# Substitutions in a Minibinder Against a DUF1667 Domain-Containing Protein

The target was a DUF1667 domain-containing protein.

Target sequence: MNEATKKTLTCIVCPMGCQIEVTLDHDGKVTGITGNTCKRGYDYAQNEFTNPTRTLTSTVRIKSETDKLLPVRTAKPIPKPKLFEAMKVINEIDVTAPVKIGDVIRSDFMEPGVDLIAAKTIEK

Starting binder sequence: SEEEILEVIAEIAKKYSPEDNKQYNEYLLKVLTGEMSAEKLLEIAKENPDNPEEFKKEVEKVLES

Modelled complex:
């Protein structure tokens, strides 16, 4: 008989870092969640194995007097499977100061309506 | 968390050559996928503020475990 698969993850929703055990059936469906201390941790664990999304936070190269790298992030979470392709695109981006926090670096980044934006202001 | 990742980026930006950006983004990707904790990466970055080679060496040790 195929056994239920159990996986452990650390909850990232809050500083407590709860160790959550997730039970998956043979088809990869979540059948059980234990170890969470709050509903947000429960929802996090369930979403991780069904429709995982992440806000991508990363760096691009910047031409600037004060900084060599610009922090960037997606304005909304993107599907976890797209993170690898997203990072490949990010690695090819170069920007030039000045930039302001919130400036759109790339529009419709990996998802329609989701922008890659500057996470820091770099004046010069 | 996003806050911890931004702190890692701030430490990396203090050290850095833009030519290493691809490798730093590989580490950040491992954090985003859960293969490494943001807290651990930040700790290594703070302990190696002016030594990018030692930073990379210590991160690779964690990834090997």
């Amino acid at each position: 008989m195929n056994e239920a698969t159990k996986k452990t993850l650390t909850c990232i929703v809050c500083p407590m870092g709860c160790q959550i055990e997730v039970t998956l059936d043979h088809d990869g469906k979540v059948t059980g969640i234990t170890g969470n201390t709050c509903k947000r941790g429960y929802d996090y664990a369930q979403n991780e194995f069904t429709n995982p999304t992440r806000t991508l936070t990363s760096t691009v190269r910047i031409k600037s007097e004060t900084d060599k790298l610009l922090p960037v992030r997606t304005a909304k979470p993107i599907p976890k499977p797209k993170l690898f392709e997203a990072m490949k695109v990010i690695n090819e981006i170069d920007v030039t100061a000045p930039v302001k926090i919130g400036d759109v670096i790339r529009s419709d980044f990996m998802e329609p309506g989701v922008d890659l934006i500057a996470a820091k202001t770099i004046e010069k | 968390s996003e806050e911890e990742i931004l702190e890692v980026i701030a430490e990396i930006a203090k050290k850095y050559s833009p030519e290493d950006n691809k490798q730093y983004n590989e580490y950040l990707l491992k954090v985003l996928t859960g293969e490494m904790s943001a807290e651990k990466l930040l700790e290594i970055a703070k302990e190696n503020p002016d030594n990018p080679e030692e930073f990379k060496k210590e991160v690779e040790k964690v990834l090997e475990s």

All structures and outcomes described here were predicted by computation, not measured in experiments.

## 1. Mutant I9Y

Carrying I9Y, the modelled complex appeared less stable than that of the starting design. Ile9, in the binder's first helix, had rested against target Thr57, Ser58, Thr59 and Pro71. Tyrosine kept only Thr59 and Pro71, and binder Ile5 lost contact with target Thr57. The larger ring probably kept the helix from settling against this strand.

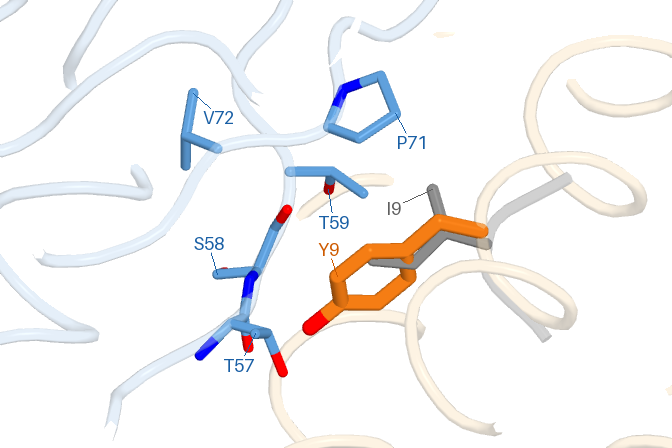
I9Y near target Thr57, Ser58, Thr59 and Pro71, with the old side chain gray, the new one orange and target residues blue. Dashes in these pictures mark polar contacts in a single prediction; the description keeps to bonds found in a majority of the models.

## 2. Mutant N25Q

Once N25Q was made, the predicted interaction was severely undermined relative to the starting design. Asn25, in the binder's second helix, had hydrogen-bonded to target Ser58, Thr59 and Asn91, and to the Thr59 backbone. Glutamine lay against target Met87 and Asn91 but formed none of these bonds. Its extra methylene group apparently carried the amide out of register with its partners.

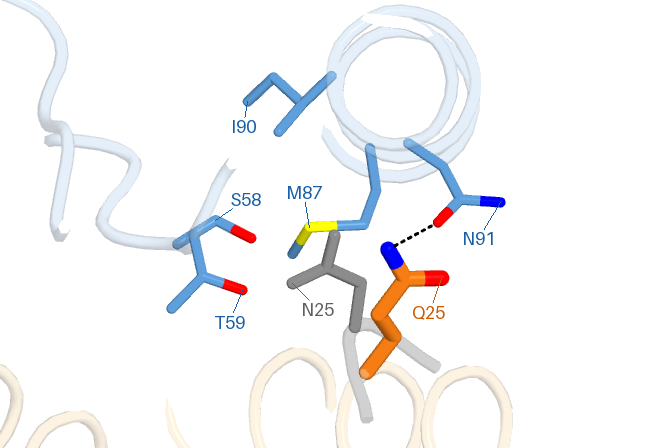
N25Q beside target Ser58, Thr59, Met87 and Asn91.

## 3. Mutant L29Q

The next substitution was L29Q. Relative to the starting design, predicted affinity was greatly lowered. Leu29, in the binder's second helix, had occupied a hydrophobic patch formed by target Leu83, Phe84 and Met87. The mutant could not be placed reliably on the target, plausibly because a polar amide gives up water there without finding hydrogen-bond partners.

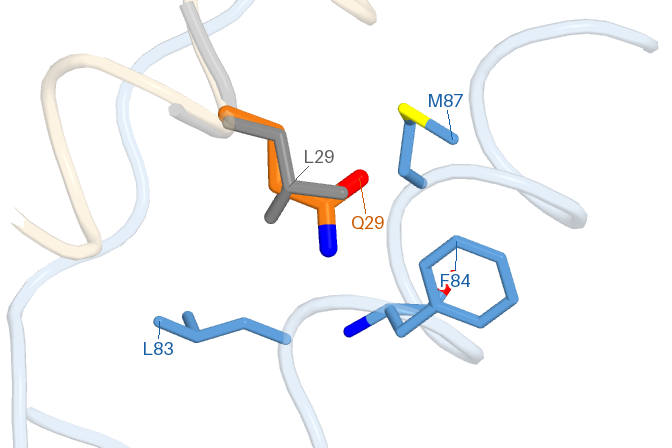
L29Q beside target Leu83, Phe84 and Met87.

## 4. Mutant L28P

The computed verdict on L28P was a probable large loss of affinity against the starting design. Binder Leu28 had leaned on target Ser58, whereas the mutant had no dependable binding geometry. Proline lacks the backbone amide hydrogen that a helix needs, so it may have distorted the segment bearing binder Asn25 and Leu29.

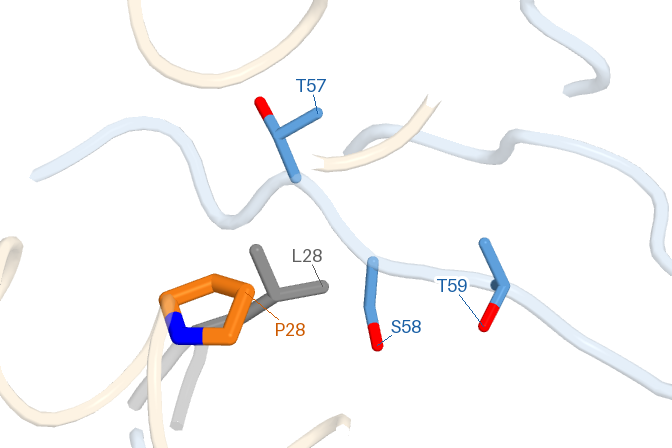
L28P near target Thr57, Ser58 and Thr59.

## 5. Mutant L32H

Following L32H, the complex showed essentially unchanged predicted binding. Leu32, late in the binder's second helix, had touched target Leu56 and hydrogen-bonded through its own backbone to target Arg54. Histidine kept Leu56 and exchanged the Arg54 bond for contact with target Thr57, including a hydrogen bond to its backbone. Gains and losses seemingly balanced, and the starting design was retained.

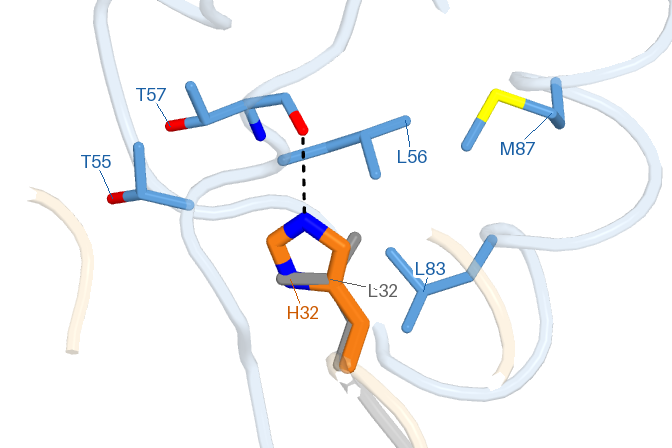
L32H near target Thr55, Leu56 and Thr57.

## 6. Mutant Y24I

Carrying Y24I, the modelled complex appeared about as stable as that of the starting design. Tyr24, in the binder's second helix, had only grazed target Leu69, and isoleucine merely brushed target Thr59 and Leu69. Neither side chain seemed to contribute much directly, and the substitution was not kept.

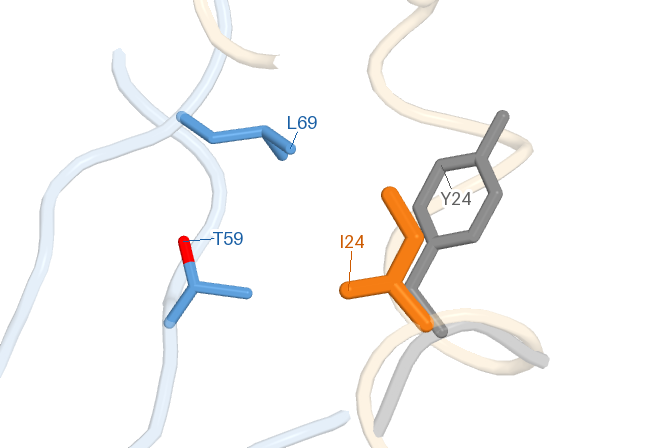
Y24I near target Thr59 and Leu69.

## 7. Mutant I9K

Once I9K was made, the predicted interaction was far weaker than in the starting design. No trustworthy arrangement of the complex emerged. Binder Ile9 had supplied a compact nonpolar surface against target Thr57 through Thr59 and Pro71, where burying a charged lysine would probably be costly.

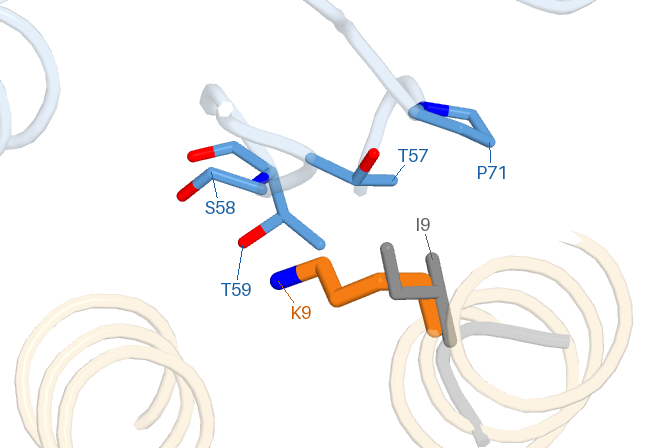
I9K laid onto the earlier design's pose, beside target Thr57, Ser58, Thr59 and Pro71.

## 8. Mutant L28E

With L28E, predicted affinity was lowered relative to the starting design. Where leucine had fitted against target Ser58, glutamate scarcely reached Thr57 and Ser58. Binder Ile5 also lost target Thr57, and binder Ile9 lost target Ser58 and Thr59. This suggested that Leu28 helped seat a nonpolar cluster spanning both helices, which a carboxylate disturbed.

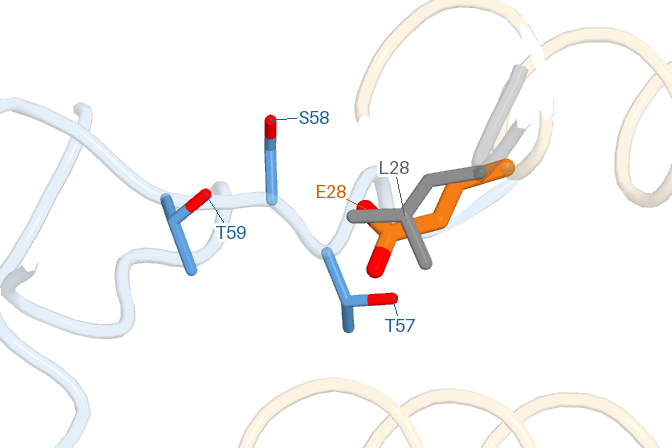
L28E near target Thr57, Ser58 and Thr59.

## 9. Mutant I9H

The prediction for I9H read as a probable steep loss of affinity from the starting design. Histidine retained the contacts with target Thr57, Ser58, Thr59 and Pro71 and added a hydrogen bond to the Ser58 backbone, so the contacts did not explain the result. Taken with tyrosine and lysine, it suggested that this site preferred a compact aliphatic side chain.

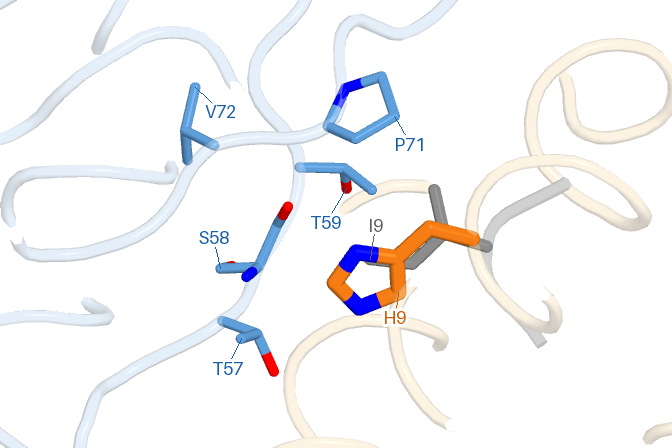
I9H beside target Thr57, Ser58, Thr59 and Pro71.

## 10. Mutant N21Q

Following N21Q, the complex showed improved predicted binding over the starting design. Asn21, in the binder's second helix, had hydrogen-bonded to target Thr59 while touching Arg61 and Leu69. Glutamine kept that packing and formed hydrogen bonds with the Thr59 backbone and Arg61. Binder Lys22 also gained a salt bridge to target Glu92, although binder Pro18 lost contact with target Arg61.

The same lengthening that had disrupted binder position 25 apparently brought useful partners within reach here. N21Q was carried forward in the best design so far.

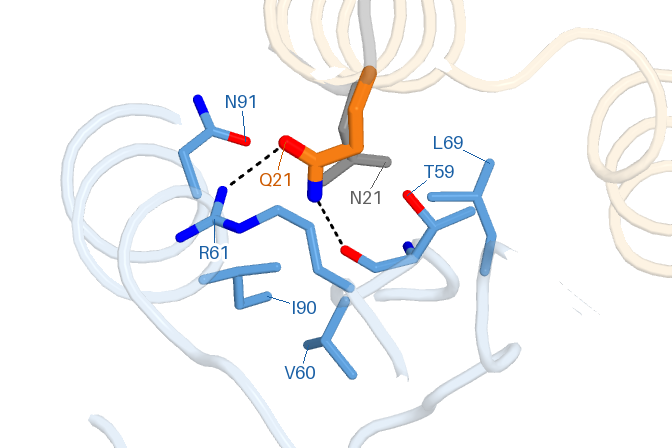
N21Q beside target Thr59, Arg61 and Leu69.

## 11. Mutant E2A/Q21R/L29Y

Carrying E2A, Q21R and L29Y, the modelled complex appeared far less stable than that of the best design so far, and its geometry was uncertain. Alanine removed the first-helix carboxylate that had paired with target Arg73. Arginine could have been repelled by target Arg61, and tyrosine may have crowded the patch around target Phe84. The effects could not be separated, and none of the substitutions was kept.

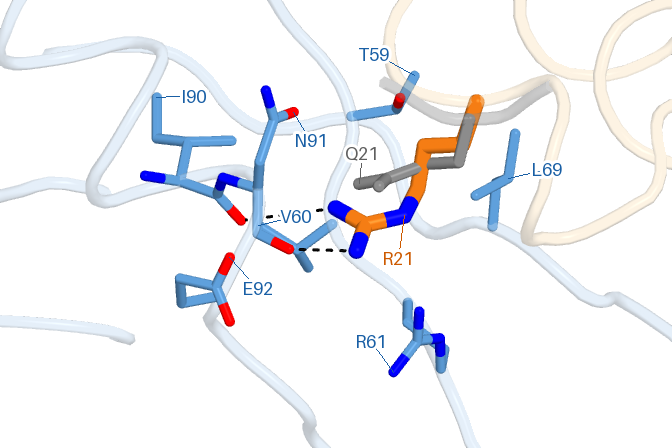
Q21R near target Thr59, Arg61 and Glu92.

## 12. Mutant I5V/Y24W/L28R

Once I5V, Y24W and L28R were made, the predicted interaction was badly undermined relative to the best design so far. Valine, shorter than isoleucine, hardly reached target Thr57 from the first helix, and tryptophan found no lasting partner. Binder Arg28 touched target Ser58 and hydrogen-bonded to Thr59, but binder Ile9 lost Thr59 and binder Tyr16 lost target Lys68 and Leu69. Lost packing probably outweighed the new bond, though no single substitution could be blamed.

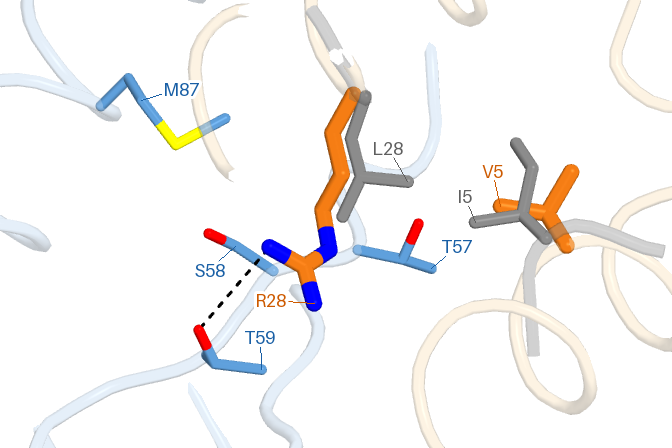
L28R and I5V near target Thr57, Ser58 and Thr59, with the old binder laid onto the new pose.

## 13. Mutant K56F

The next case was K56F. Relative to the best design so far, predicted affinity was raised. Position 56 lay in the binder's fourth helix, where neither lysine nor phenylalanine made persistent contact with the target. Elsewhere, target Leu69 gained binder Ala13 as a partner and lost binder Gln21, while the salt bridge from binder Lys22 disappeared.

These shifts did not clearly explain the gain, though phenylalanine may have altered packing within the binder. K56F was carried forward with N21Q.

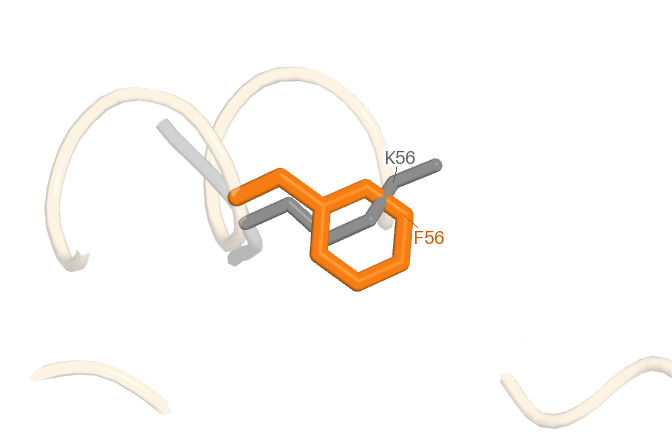
K56F, with no target residue close enough to be drawn.

## 14. Mutant N25D

For N25D, the computed reading was a probable large loss of affinity against the best design so far. Aspartate still hydrogen-bonded to target Ser58 and Thr59, but lost Asn91 and Met87. The binder shifted: its Ile5 and Leu6 left target Thr57, and its Glu2 switched from target Arg73 to Arg54. Aspartate matches asparagine in size but is charged and lacks a side-chain hydrogen-bond donor. Together with N25Q, this implied that the site needed both the neutral amide and its short reach.

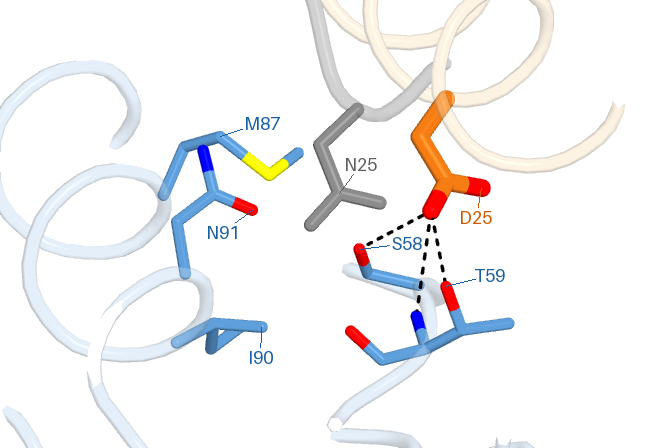
N25D beside target Ser58, Thr59, Met87 and Asn91.

## 15. Mutant E2Q/L6F/L32I

Following E2Q, L6F and L32I, the complex showed better predicted binding than the best design so far. In the binder's first helix, Gln2 traded the salt bridge with target Arg73 for a hydrogen bond to target Thr57. Binder Phe6 kept leucine's contact with Thr57, and its broader ring also reached target Pro71 and Ala119. Binder Ile32 gave up the backbone hydrogen bond to target Arg54 but nestled against Arg54, Leu56 and Thr57.

Wider packing was a plausible source of the gain, although this mutant alone could not apportion credit. All three substitutions were carried forward.

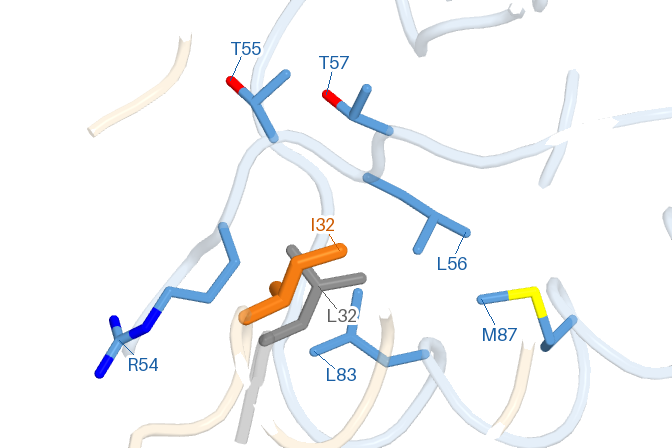
L32I beside target Arg54, Leu56 and Thr57.

## 16. Mutant F6L/Y16M/I32L

Carrying F6L, Y16M and I32L, the modelled complex appeared much less stable than that of the best design so far. Binder Leu6 did not reach target Pro71, and Met16, in the loop after the binder's first helix, kept target Leu69 but lost Lys68. Binder Leu32 regained its backbone bond to target Arg54 but packed only against Leu56. Each substitution narrowed the packing, so any of them could have contributed.

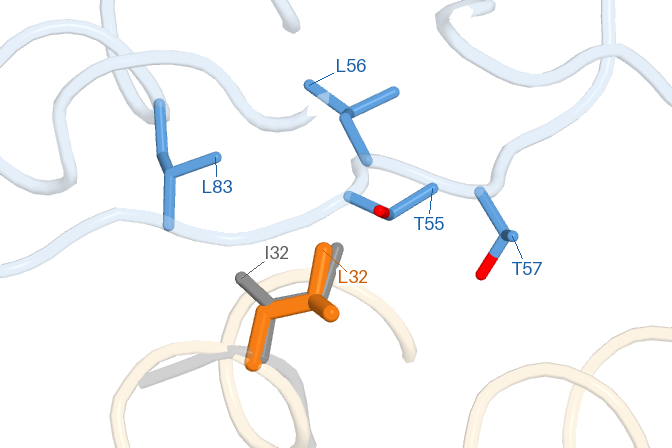
I32L near target Thr55, Leu56 and Thr57, with the old binder laid onto the new pose.

## 17. Mutant Y16M

Once Y16M alone was made in the best design so far, the predicted interaction was sharply weakened. Tyrosine had lain against target Lys68 and Leu69, which methionine only skimmed. Binder Gln2 and Ile5 also lost their contacts with target Thr57. A broad, rigid ring in this loop may have steadied the first helix in a way that a flexible chain could not.

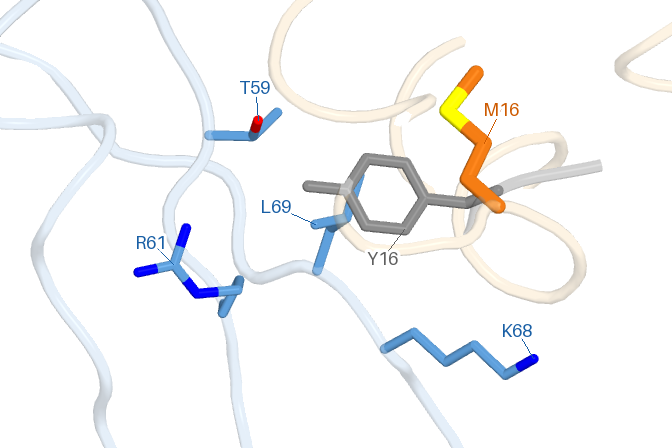
Y16M near target Lys68 and Leu69.

## 18. Mutant I32L

Next came I32L by itself. Relative to the best design so far, predicted affinity was greatly lowered. Leucine restored the backbone hydrogen bond to target Arg54 and kept Leu56, but no longer packed against Arg54 or Thr57. This isolated the value of isoleucine in this design. Histidine had also reached Thr57 in the starting design without benefit, so the advantage probably lay in the overall fit of the β-branched side chain.

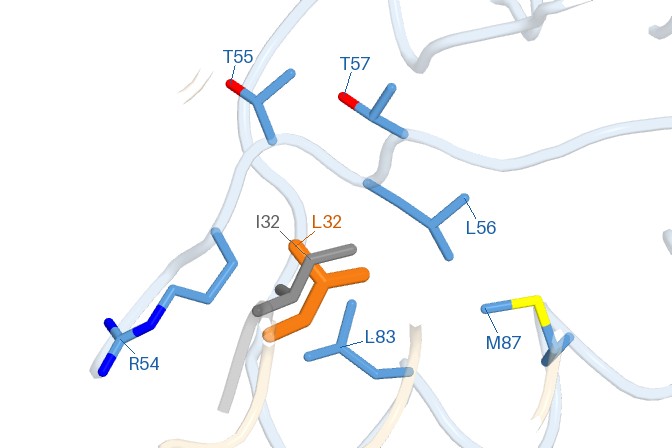
I32L beside target Arg54, Leu56 and Thr57.

## 19. Mutant Y24L

The prediction for Y24L pointed to a probable large loss of affinity from the best design so far. Binder Tyr24 had made no consistent target contact, and leucine only brushed target Thr59 and Leu69. However, binder Tyr16 lost target Lys68 and Leu69. Binder Ala13 exchanged its packing against Leu69 for a backbone hydrogen bond with Lys68, and new contacts from binder Phe6 and Gln21 did not compensate.

The harm was probably indirect, arising around the binder's loop. Because isoleucine had been tolerated in the starting design, it may have depended on leucine's shape or on the intervening substitutions. Tyr24 was retained.

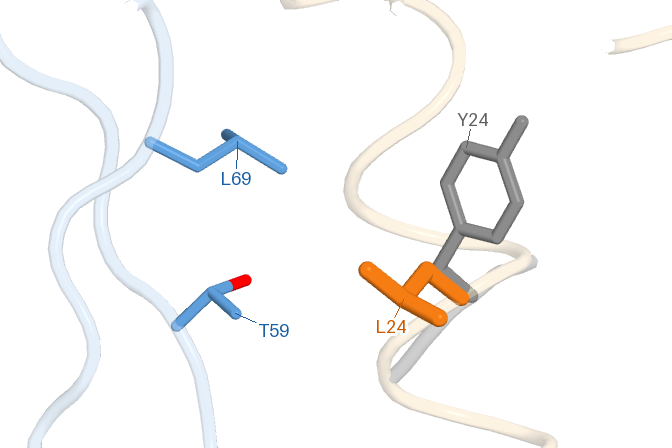
Y24L near target Thr59 and Leu69.

## The final design and the target's preferences

The best design overall was mutant 15, which combined E2Q, L6F, N21Q, L32I and K56F. It was predicted to bind far better than the starting design, and its interface was modelled with confidence.

Final binder sequence: SQEEIFEVIAEIAKKYSPEDQKQYNEYLLKVITGEMSAEKLLEIAKENPDNPEEFFKEVEKVLES

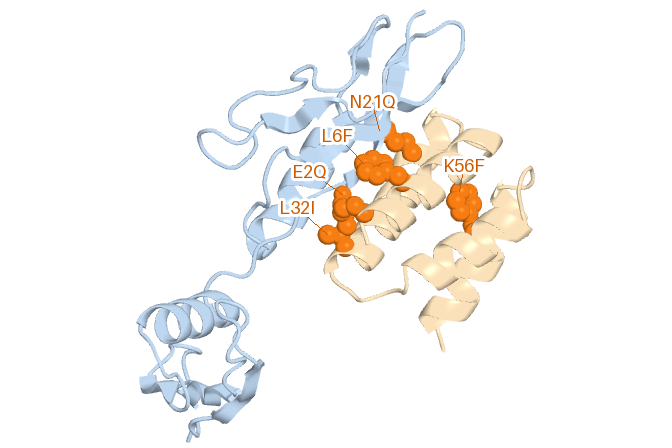
The final complex, with the target pale blue, the binder pale orange and side chains that differ from the start shown as orange spheres.

The predictions favored a binder that met the target strand from Thr57 to Arg61 with neutral amides of suitable length. Binder Asn25 bonded to target Ser58, Thr59 and the nearby helical Asn91, while the longer binder Gln21 reached target Arg61 and the Thr59 backbone.

Around this polar center, they favored closely fitted hydrophobic side chains on the binder: Ile9 against target Thr59 and Pro71, Leu28 against Ser58, Leu29 against Leu83, Phe84 and Met87, and Ile32 against Arg54, Leu56 and Thr57. The ring of binder Tyr16 suited target Lys68 and Leu69. Binder Phe56 helped from outside the interface, whereas Gln2 and Phe6 were supported only as part of a group.

The predictions disfavored bulky or polar residues at binder position 9, proline or glutamate at 28, a polar amide at 29, and added length or negative charge at 25. In the final design they also disfavored methionine at 16 and leucine at 24 or 32. In general, they favored preserving close packing over trading it for a new hydrogen bond.